# Designing an antibody against ribosomal protein bS20

How could an antibody cover small hydrophobic side chains while accommodating charges of both signs around them? This was the problem posed by a largely helical site on small ribosomal subunit protein bS20 from unclassified Ignavibacteriota, where alanines and valines lay among acidic and basic residues. All structures and effects on binding described here came from computation, not from experiment.

Target sequence: MANHQSSVKRIRQTKKRNLYNREYKKQVRVAVRAVRESTEYATGMDNLSTAIKVLDRASAKGILHKNNVSRRKSRLSKFIKSLKKD

Starting antibody Fv: VH: QVQLVQSGAEVKKPGASVKLSCKASGYTFTEYYMHWVRQAPGQSLEWLGWIRPKDGKTQYSQKFQDRVTITRDTSARTSYMELSSLRSGDTAVYFCARGILTRSTVILDYWGKGTLVTVSS VL: DIQMTQSPDSLAVSLGERATINCKSSQSLLSSSGEINGLAWYQQKPGQPPKVLIYWALLRASGVPDRFSASGSGTDFTLTISSLQAADVAVYYCHQSHSSPYTFGQGTKVEIK

The predicted pose of the binder on its target:
């Protein structure tokens, strides 16, 4: 009885965690896409700030590996900087 | 601190025109679109158009295209909206709002406090 | 024009309870890339301009409390307030920027029961 109740609790917690991870990965995809769709430096920097925030949270929650996050942030930053006009 | 400061309330008679102003501060004026949106008393919001301050390009709601003109003065960091041939149905609060643009979406992230325009005989 | 229809028009919820607002568009708001919906949620209190809460259908704007969340894609979208507070009494609007003219829903008034 106690072991069965423990198993039910673990299944429920795993399901809730998987849903959280799925939702967070969706936010990452959207934020990254918005950076890639930027055409102006200023609004691109706003979008980049959002993407960095979402990526850092995903890393802190263990949803994405820190090396993956670091690589994405670098690529996105380089892209936005390329929009700057002198 | 982004601010959009709008001109004061206006009372107009039918057939007149009104020109409202929206002065921006706290950001680079030319890097963000300015939108104009109105709200009649007790009703929903209605988008009028946008201006791209860099070159003055505009897009208007087709409903208002014949009567609305949106302009800007980049040195004054100010956008203007003029609505002509006023009628009682134009009584509303008129807002300016800063737009963050991607290729596919607009976010209206900062709004002015609005200007009440009353059209009455 | 893309029509935006909210439901319900008015919603009364007890303090601390969940409030759910739906928004339906007459056309898909999903970008050609298939990743971004041109859908935002705005909060408006009496005598104030609208304030953006959620953009791209799911991202919370800066300074917006965690009790606000959103979901949906394509034509069906939801705003949720997980635990209603007195400060959340307002009219809520969905807004599409997928295609011009950019249009708002008719609004949903949220009140304390």
């Amino acid at each position: 009885m106690a072991n069965h109740q423990s198993s039910v609790k673990r299944i429920r917690q795993t399901k809730k965690r998987n849903l959280y991870n799925r939702e967070y990965k969706k936010q990452v995809r959207v934020a990254v896409r918005a950076v890639r769709e930027s055409t102006e430096y200023a609004t691109g920097m706003d979008n980049l700030s959002t993407a960095i925030k979402v990526l850092d949270r995903a890393s802190a929650k263990g949803i994405l590996h820190k090396n993956n996050v670091s690589r994405r942030k670098s690529r996105l930053s380089k892209f936005i900087k390329s929009l700057k006009k002198d | 601190q982004v601010q959009l400061v709008q001109s004061g309330a206006e009372v107009k008679k039918p057939g007149a025109s009104v020109k409202l102003s929206c002065k921006a501060s706290g950001y680079t004026f030319t890097e963000y679109y300015m939108h104009w949106v109105r709200q009649a008393p007790g009703q929903s919001l209605e988008w009028l158009g946008w201006i791209r301050p860099k070159d003055g390009k505009t897009q208007y709601s087709q409903k208002f295209q014949d009567r609305v003109t949106i302009t800007r003065d980049t040195s004054a960091r100010t956008s203007y909206m003029e609505l002509s041939s006023l009628r009682s149905g134009d009584t509303a609060v008129y807002f300016c709002a800063r737009g963050i643009l991607t290729r596919s979406t607009v976010i209206l992230d900062y709004w002015g406090k609005g200007t009440l325009v009353t059209v009455s005989s | 024009d893309i029509q935006m229809t909210q439901s319900p028009d008015s919603l009364a919820v007890s303090l601390g309870e969940r409030a759910t607002i739906n928004c339906k568009s007459s056309q898909s708001l999903l970008s050609s890339s298939g990743e971004i919906n041109g859908l935002a949620w705005y909060q408006q209190k009496p005598g104030q301009p609208p304030k953006v809460l959620i953009y791209w259908a799911l991202l919370r704007a800066s300074g917006v409390p965690d009790r606000f969340s959103a979901s949906g894609s394509g034509t069906d979208f939801t705003l949720t307030i997980s635990s209603l507070q007195a400060a959340d009494v307002a009219v809520y609007y969905c807004h599409q920027s997928h295609s011009s003219p950019y249009t708002f829903g008719q609004g949903t008034k949220v009140e304390i029961k």

The prefixes H: and L: mark the antibody's heavy and light chains, and unprefixed residues belong to the target. Numbering is sequential along each chain and follows no antibody scheme. Each design was made from the template, meaning the best design up to that point.

## The heavy and light chain footprints

At the start, the heavy chain faced the acidic stretch from Glu37 to Asp46, while the light chain covered Val30, Ala31, Ala34 and their basic neighbors.

The first design, H:Y32M/H:I100L/L:I36Y, altered both chains. H:Tyr32 in CDR-H1 had rested on Ala42 and Thr43 and hydrogen-bonded to Asp46. H:Ile100 in CDR-H3 had touched Thr43, and L:Ile36 in CDR-L1 had lain against Arg33 and Ala34. Predicted affinity was far lower, so the starting antibody remained the template. The complex could not be modelled reliably, and no single swap could be blamed.

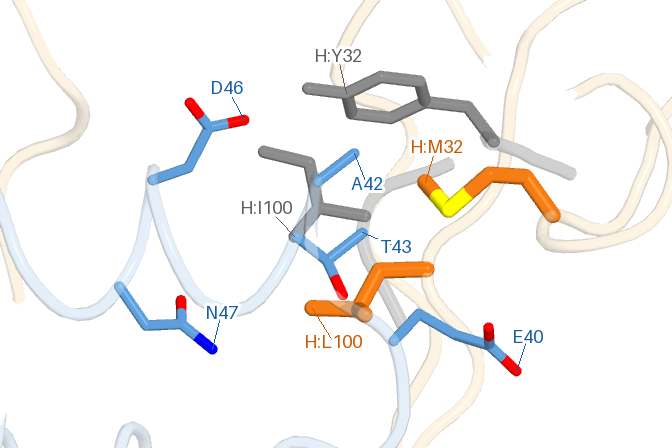
H:Y32M and H:I100L are shown near Ala42, Thr43 and Asp46, with old side chains in gray, new ones in orange and target residues in blue. The close-ups each come from a single predicted structure, whose polar contacts are dashed; the text goes by what most predictions agree on, which may be fewer bonds.

## CDR-L2 along the helices

L:L59I changed a leucine that had packed against Gln27 and Ala31. The swap was predicted to improve binding, and this design became the template. Isoleucine kept Gln27 but gave up Ala31. Nearby, L:Tyr55 gained packing on Thr50 and the backbone of L:Arg60 formed a hydrogen bond to Lys53, although L:Ser33 eased away from Arg33 and L:Leu58 from Gln27. Moving the side chain's branch closer to the backbone may have helped by resettling the loop.

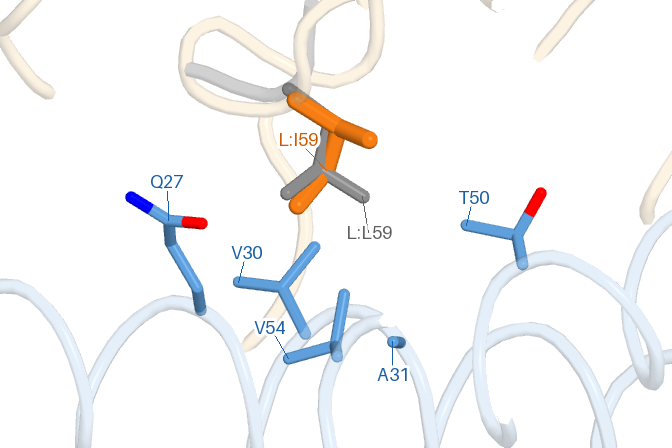
L:L59I is shown with Gln27, Val30, Ala31, Thr50 and Val54.

L:S62E placed an acid where serine had only grazed Lys53. Computed binding was essentially unchanged, and the swap was not kept. The glutamate formed a salt bridge with Lys53, but that lysine lost its hydrogen bond to the L:Arg60 backbone. One polar interaction had probably just replaced another.

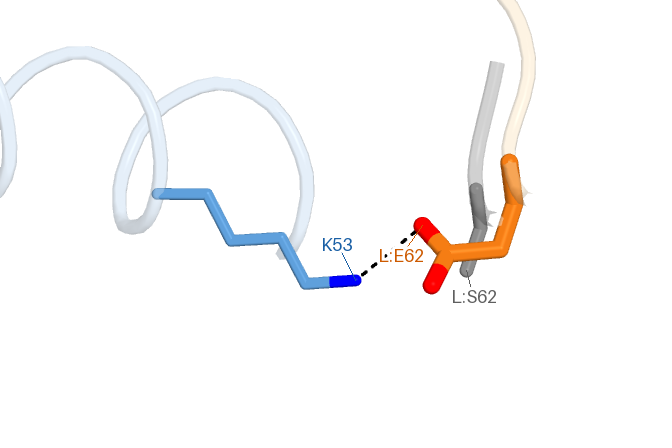
L:S62E is shown beside Lys53.

L:L58I replaced a leucine that leaned on Lys26 in the template. The design ranked higher and was carried forward. Isoleucine reached Gln27 and Val30 while retaining Lys26. Because leucine and isoleucine are isomers of similar hydrophobicity, the gain probably came from a shape better matched to the helix surface.

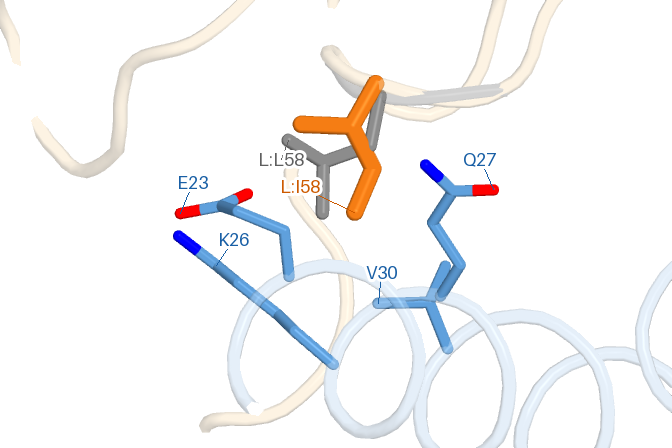
L:L58I is shown with Glu23, Lys26, Gln27 and Val30.

## CDR-H3 and CDR-L1 around the acidic stretch

The next design was H:I100D/L:S31A/L:E35K. By then H:Ile100 lay against both Thr43 and Asp46, L:Ser31 scarcely reached Glu37, and L:Glu35 formed a salt bridge with Arg29 while resting on Arg33. Computed binding went down sharply, and the template stood. No trustworthy binding geometry emerged. Repulsion was a plausible cause, since the swaps put an acid near Asp46 and a base near the arginines, but their effects could not be separated.

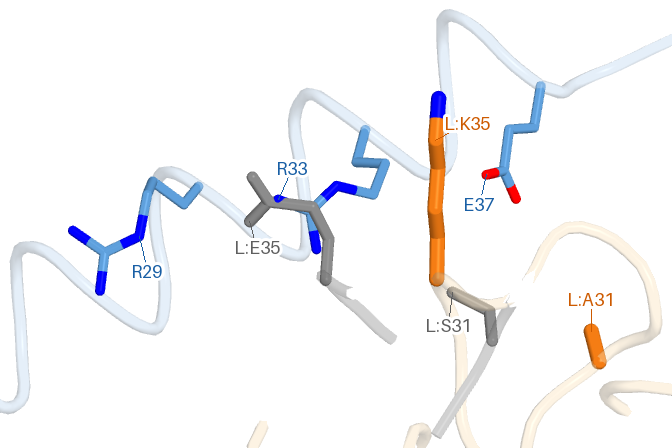
L:E35K and L:S31A are shown with Arg29, Arg33 and Glu37.

H:I100E changed only the isoleucine that covered Thr43 and Asp46. This swap was expected to reduce affinity greatly and was dropped. Glutamate no longer packed on Thr43, and it brought its negative charge close to that of Asp46. Trading nonpolar packing for repulsion likely explained the loss, and suggested that aspartate here had also burdened the previous design.

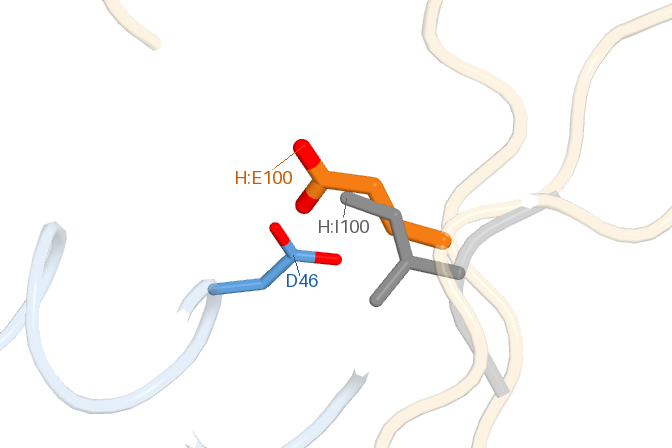
H:I100E is shown beside Asp46, with the old binder superimposed on the new pose.

H:L101A shortened the adjacent leucine, which had made only glancing contact with Thr43. Predicted affinity was higher, and the alanine entered the template. It merely brushed Thr43 and Asn47, but its neighbor H:Thr102 now packed against Ala34 and Glu37 and hydrogen-bonded to Glu37. Meanwhile L:Ser33 lost its own bond to that glutamate. Removing bulk may have let CDR-H3 settle more closely, so that the benefit appeared next door to the swap.

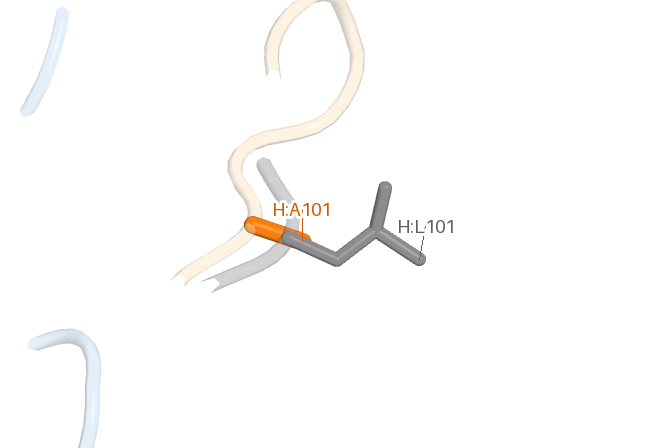
H:L101A is shown alone, with no target residue close enough to be drawn.

H:T102I exchanged that threonine, with its packing on Ala34 and Glu37 and its bond to Glu37, for another beta-branched residue. The design ranked far lower and was set aside. Its placement on the target was too uncertain for contacts to be read. Isoleucine is larger and has no hydroxyl, so crowding and the missing hydrogen bond were both possible causes.

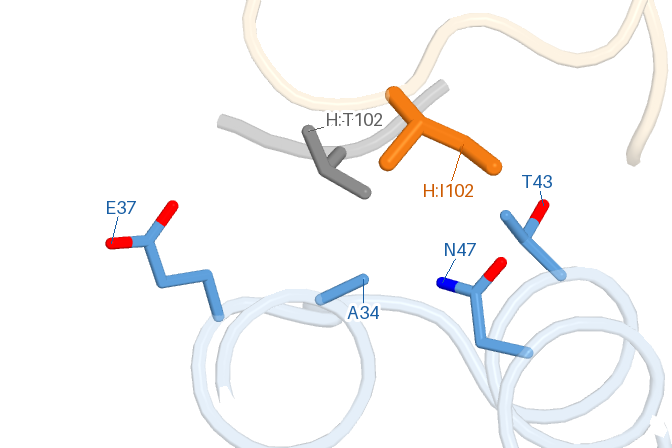
H:T102I is shown with Ala34, Glu37, Thr43 and Asn47.

L:S33G removed a side chain that now only skimmed Arg33 and Glu37. Predicted affinity stayed about level, and the template kept its serine. Glycine remained in marginal contact with Arg33, while H:Arg103 lost a hydrogen bond to the backbone of Arg36. The serine apparently contributed little at this stage.

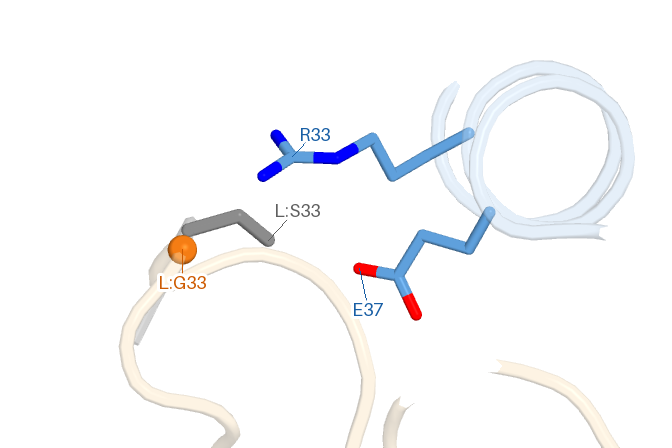
L:S33G is shown with Arg33 and Glu37.

## The aromatic residues of CDR-H1 and CDR-L2

H:Y32V/H:A101S/L:S33E altered three loops. H:Tyr32 had packed on Ala42, Thr43 and Asp46 and hydrogen-bonded to Asp46. H:Ala101 had lightly touched Thr43 and Asn47, as L:Ser33 had Arg33 and Glu37. Together the swaps were predicted to impair binding severely, and none was kept. Valine held only Thr43, and H:Ser101 stayed peripheral. Salt bridges formed from L:Glu33 to Arg33 and from H:Arg98 to Asp46, while L:Trp56 lost Thr50. The new ion pairs seemingly could not offset the lost contacts, though each swap's share was unknown.

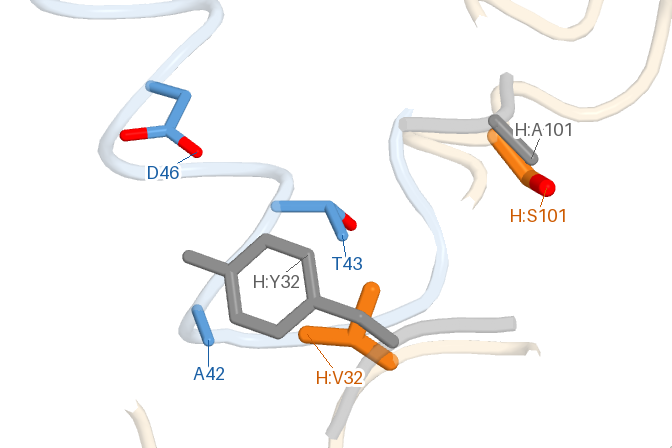
H:Y32V and H:A101S are shown with Ala42, Thr43 and Asp46.

L:W56I replaced a CDR-L2 tryptophan that spanned Val30, Ala34, Asn47 and Thr50. Computed binding went down, leaving the template unchanged. Isoleucine reached only Val30, which L:Ile59 now also touched. Packing was lost between H:Thr102 and Ala34 and between L:Tyr55 and Thr50, as was the L:Arg60 backbone bond to Lys53. The broad indole ring probably bridged a surface too wide for a compact side chain.

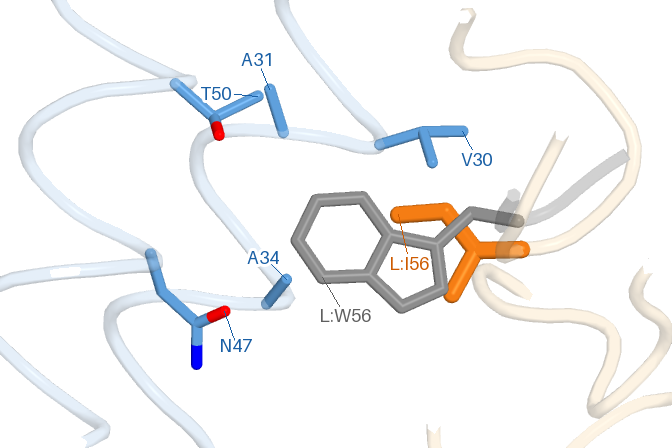
L:W56I is shown with Val30, Ala31, Ala34, Asn47 and Thr50.

H:Y32F removed just the hydroxyl from the tyrosine that lay over Ala42, Thr43 and Asp46 and bonded to Asp46. Predicted affinity was lower, so tyrosine stayed. Phenylalanine preserved the packing on Ala42 and Thr43 but let go of Asp46. Again H:Arg98 paired with that aspartate and L:Trp56 lost Thr50. This single swap suggested that the hydroxyl mattered in its own right, consistent with the poor ranking of the methionine and valine designs.

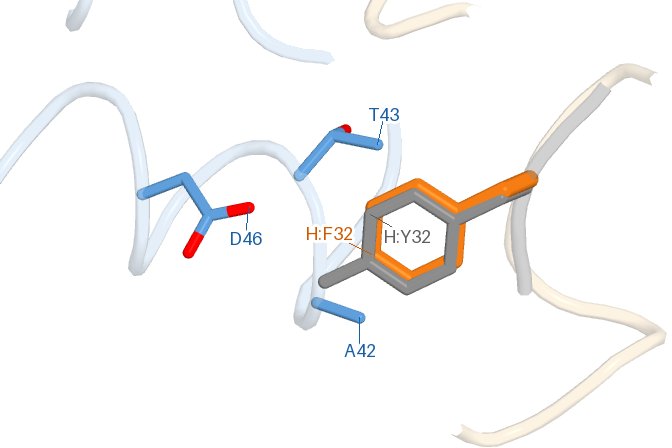
H:Y32F is shown with Ala42, Thr43 and Asp46.

## The light chain against the basic residues

In L:S33R/L:Y55R/L:I58P, the old serine had hardly touched Arg33 and Glu37, the framework residue L:Tyr55 had packed on and hydrogen-bonded to Thr50, and L:Ile58 had covered Lys26, Gln27 and Val30. The design ranked much lower and was discarded. L:Arg33 sat close to the target's own Arg33, L:Arg55 kept the bond to Thr50 without the packing, and proline lost Val30. L:Trp56 also slipped off Thr50 and L:Arg60 lost its bond to Lys53, although H:Ser104 and L:Ile59 gained contacts. Charge repulsion and a proline-constrained loop may both have contributed.

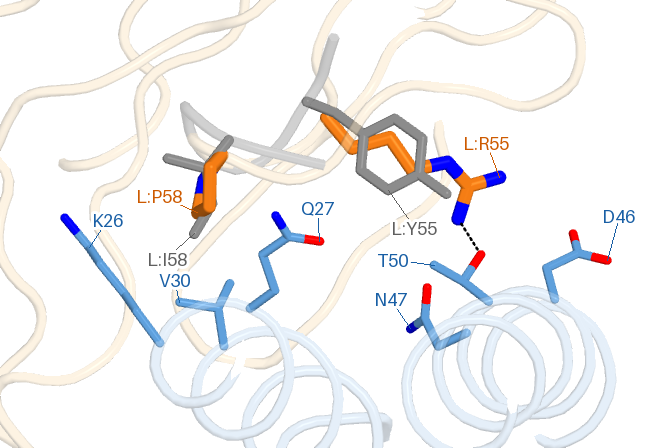
L:I58P and L:Y55R are shown with Lys26, Gln27, Val30 and Thr50.

In L:E35V/L:Y55Q/L:S62D, the old glutamate had paired with Arg29 and rested on Arg33, the tyrosine had held Thr50, and the serine had grazed Lys53. The combination was expected to enhance affinity and became the template. Valine gave up the salt bridge but packed against Arg29, Val30 and Arg33, whereas glutamine scarcely met Thr50. L:Asp62 formed a salt bridge with Lys53, which again lost its bond to L:Arg60. In addition, L:Ile59 reached Val54 and the framework residue L:Asp66 paired with Arg57. Arginine's aliphatic stem can accept nonpolar partners, so added packing and new ion pairs plausibly outweighed the losses, but no swap could be credited alone.

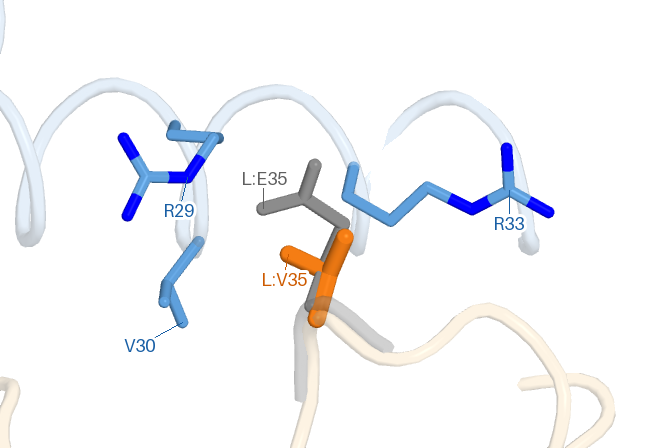
L:E35V is shown with Arg29, Val30 and Arg33.

## CDR-H3 at Glu37

H:T102Y put an aromatic ring where threonine had packed on Ala34 and Glu37 and hydrogen-bonded to Glu37. Computed binding went down steeply, and the template was retained. Tyrosine kept only the packing on Glu37. Its neighbor H:Arg103 lost its hydrogen bonds to the backbones of Arg36 and Glu37, along with its contact with Thr39. Taken with the isoleucine result, this suggested that the position needed a small side chain with its hydroxyl close to the backbone.

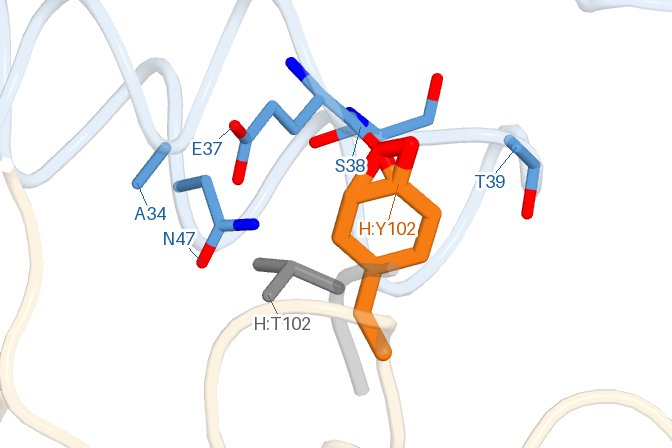
H:T102Y is shown with Ala34, Glu37, Ser38, Thr39 and Asn47.

## The whole interface

The best design carried H:L101A/L:E35V/L:Y55Q/L:L58I/L:L59I/L:S62D. Its predicted affinity was far higher than that of the starting antibody, and its interface was modelled with confidence.

Its sequence: VH: QVQLVQSGAEVKKPGASVKLSCKASGYTFTEYYMHWVRQAPGQSLEWLGWIRPKDGKTQYSQKFQDRVTITRDTSARTSYMELSSLRSGDTAVYFCARGIATRSTVILDYWGKGTLVTVSS VL: DIQMTQSPDSLAVSLGERATINCKSSQSLLSSSGVINGLAWYQQKPGQPPKVLIQWAIIRADGVPDRFSASGSGTDFTLTISSLQAADVAVYYCHQSHSSPYTFGQGTKVEIK

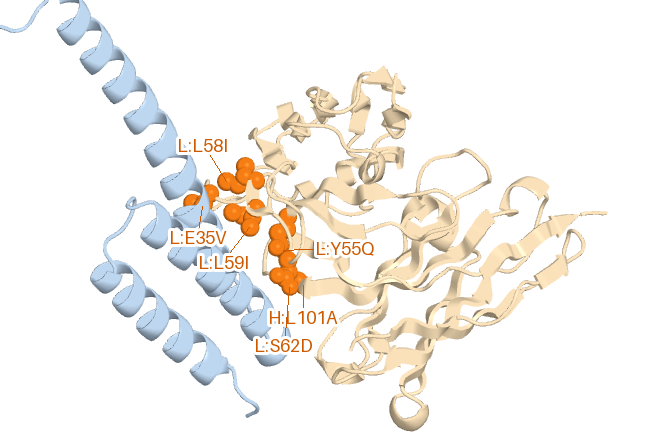
The whole final complex is shown with the target in pale blue, the binder in pale orange and the side chains that differ from the start as orange spheres.

On the target's acidic stretch, the predictions favored a ring with a hydroxyl for Asp46 (H:Tyr32), a nonpolar side chain over Thr43 (H:Ile100), and a small residue (H:Ala101) beside a compact hydrogen-bond donor for Glu37 (H:Thr102). On the light chain, they favored the broad ring of L:Trp56 across Val30 and Ala34, supported by the beta-branched L:Ile58 and L:Ile59. Nonpolar L:Val35, polar L:Gln55 and acidic L:Asp62 were supported only as a set.

The predictions disfavored an acid in place of H:Ile100, extra bulk at H:Thr102, and trimming either H:Tyr32 or L:Trp56. Positive charges facing Arg29 and Arg33 also looked unfavorable, though they were tried only in combinations. A new salt bridge did not guarantee a gain: the modelled site favored close fit that preserved the heavy chain's hydrogen bonds to Glu37 and Asp46.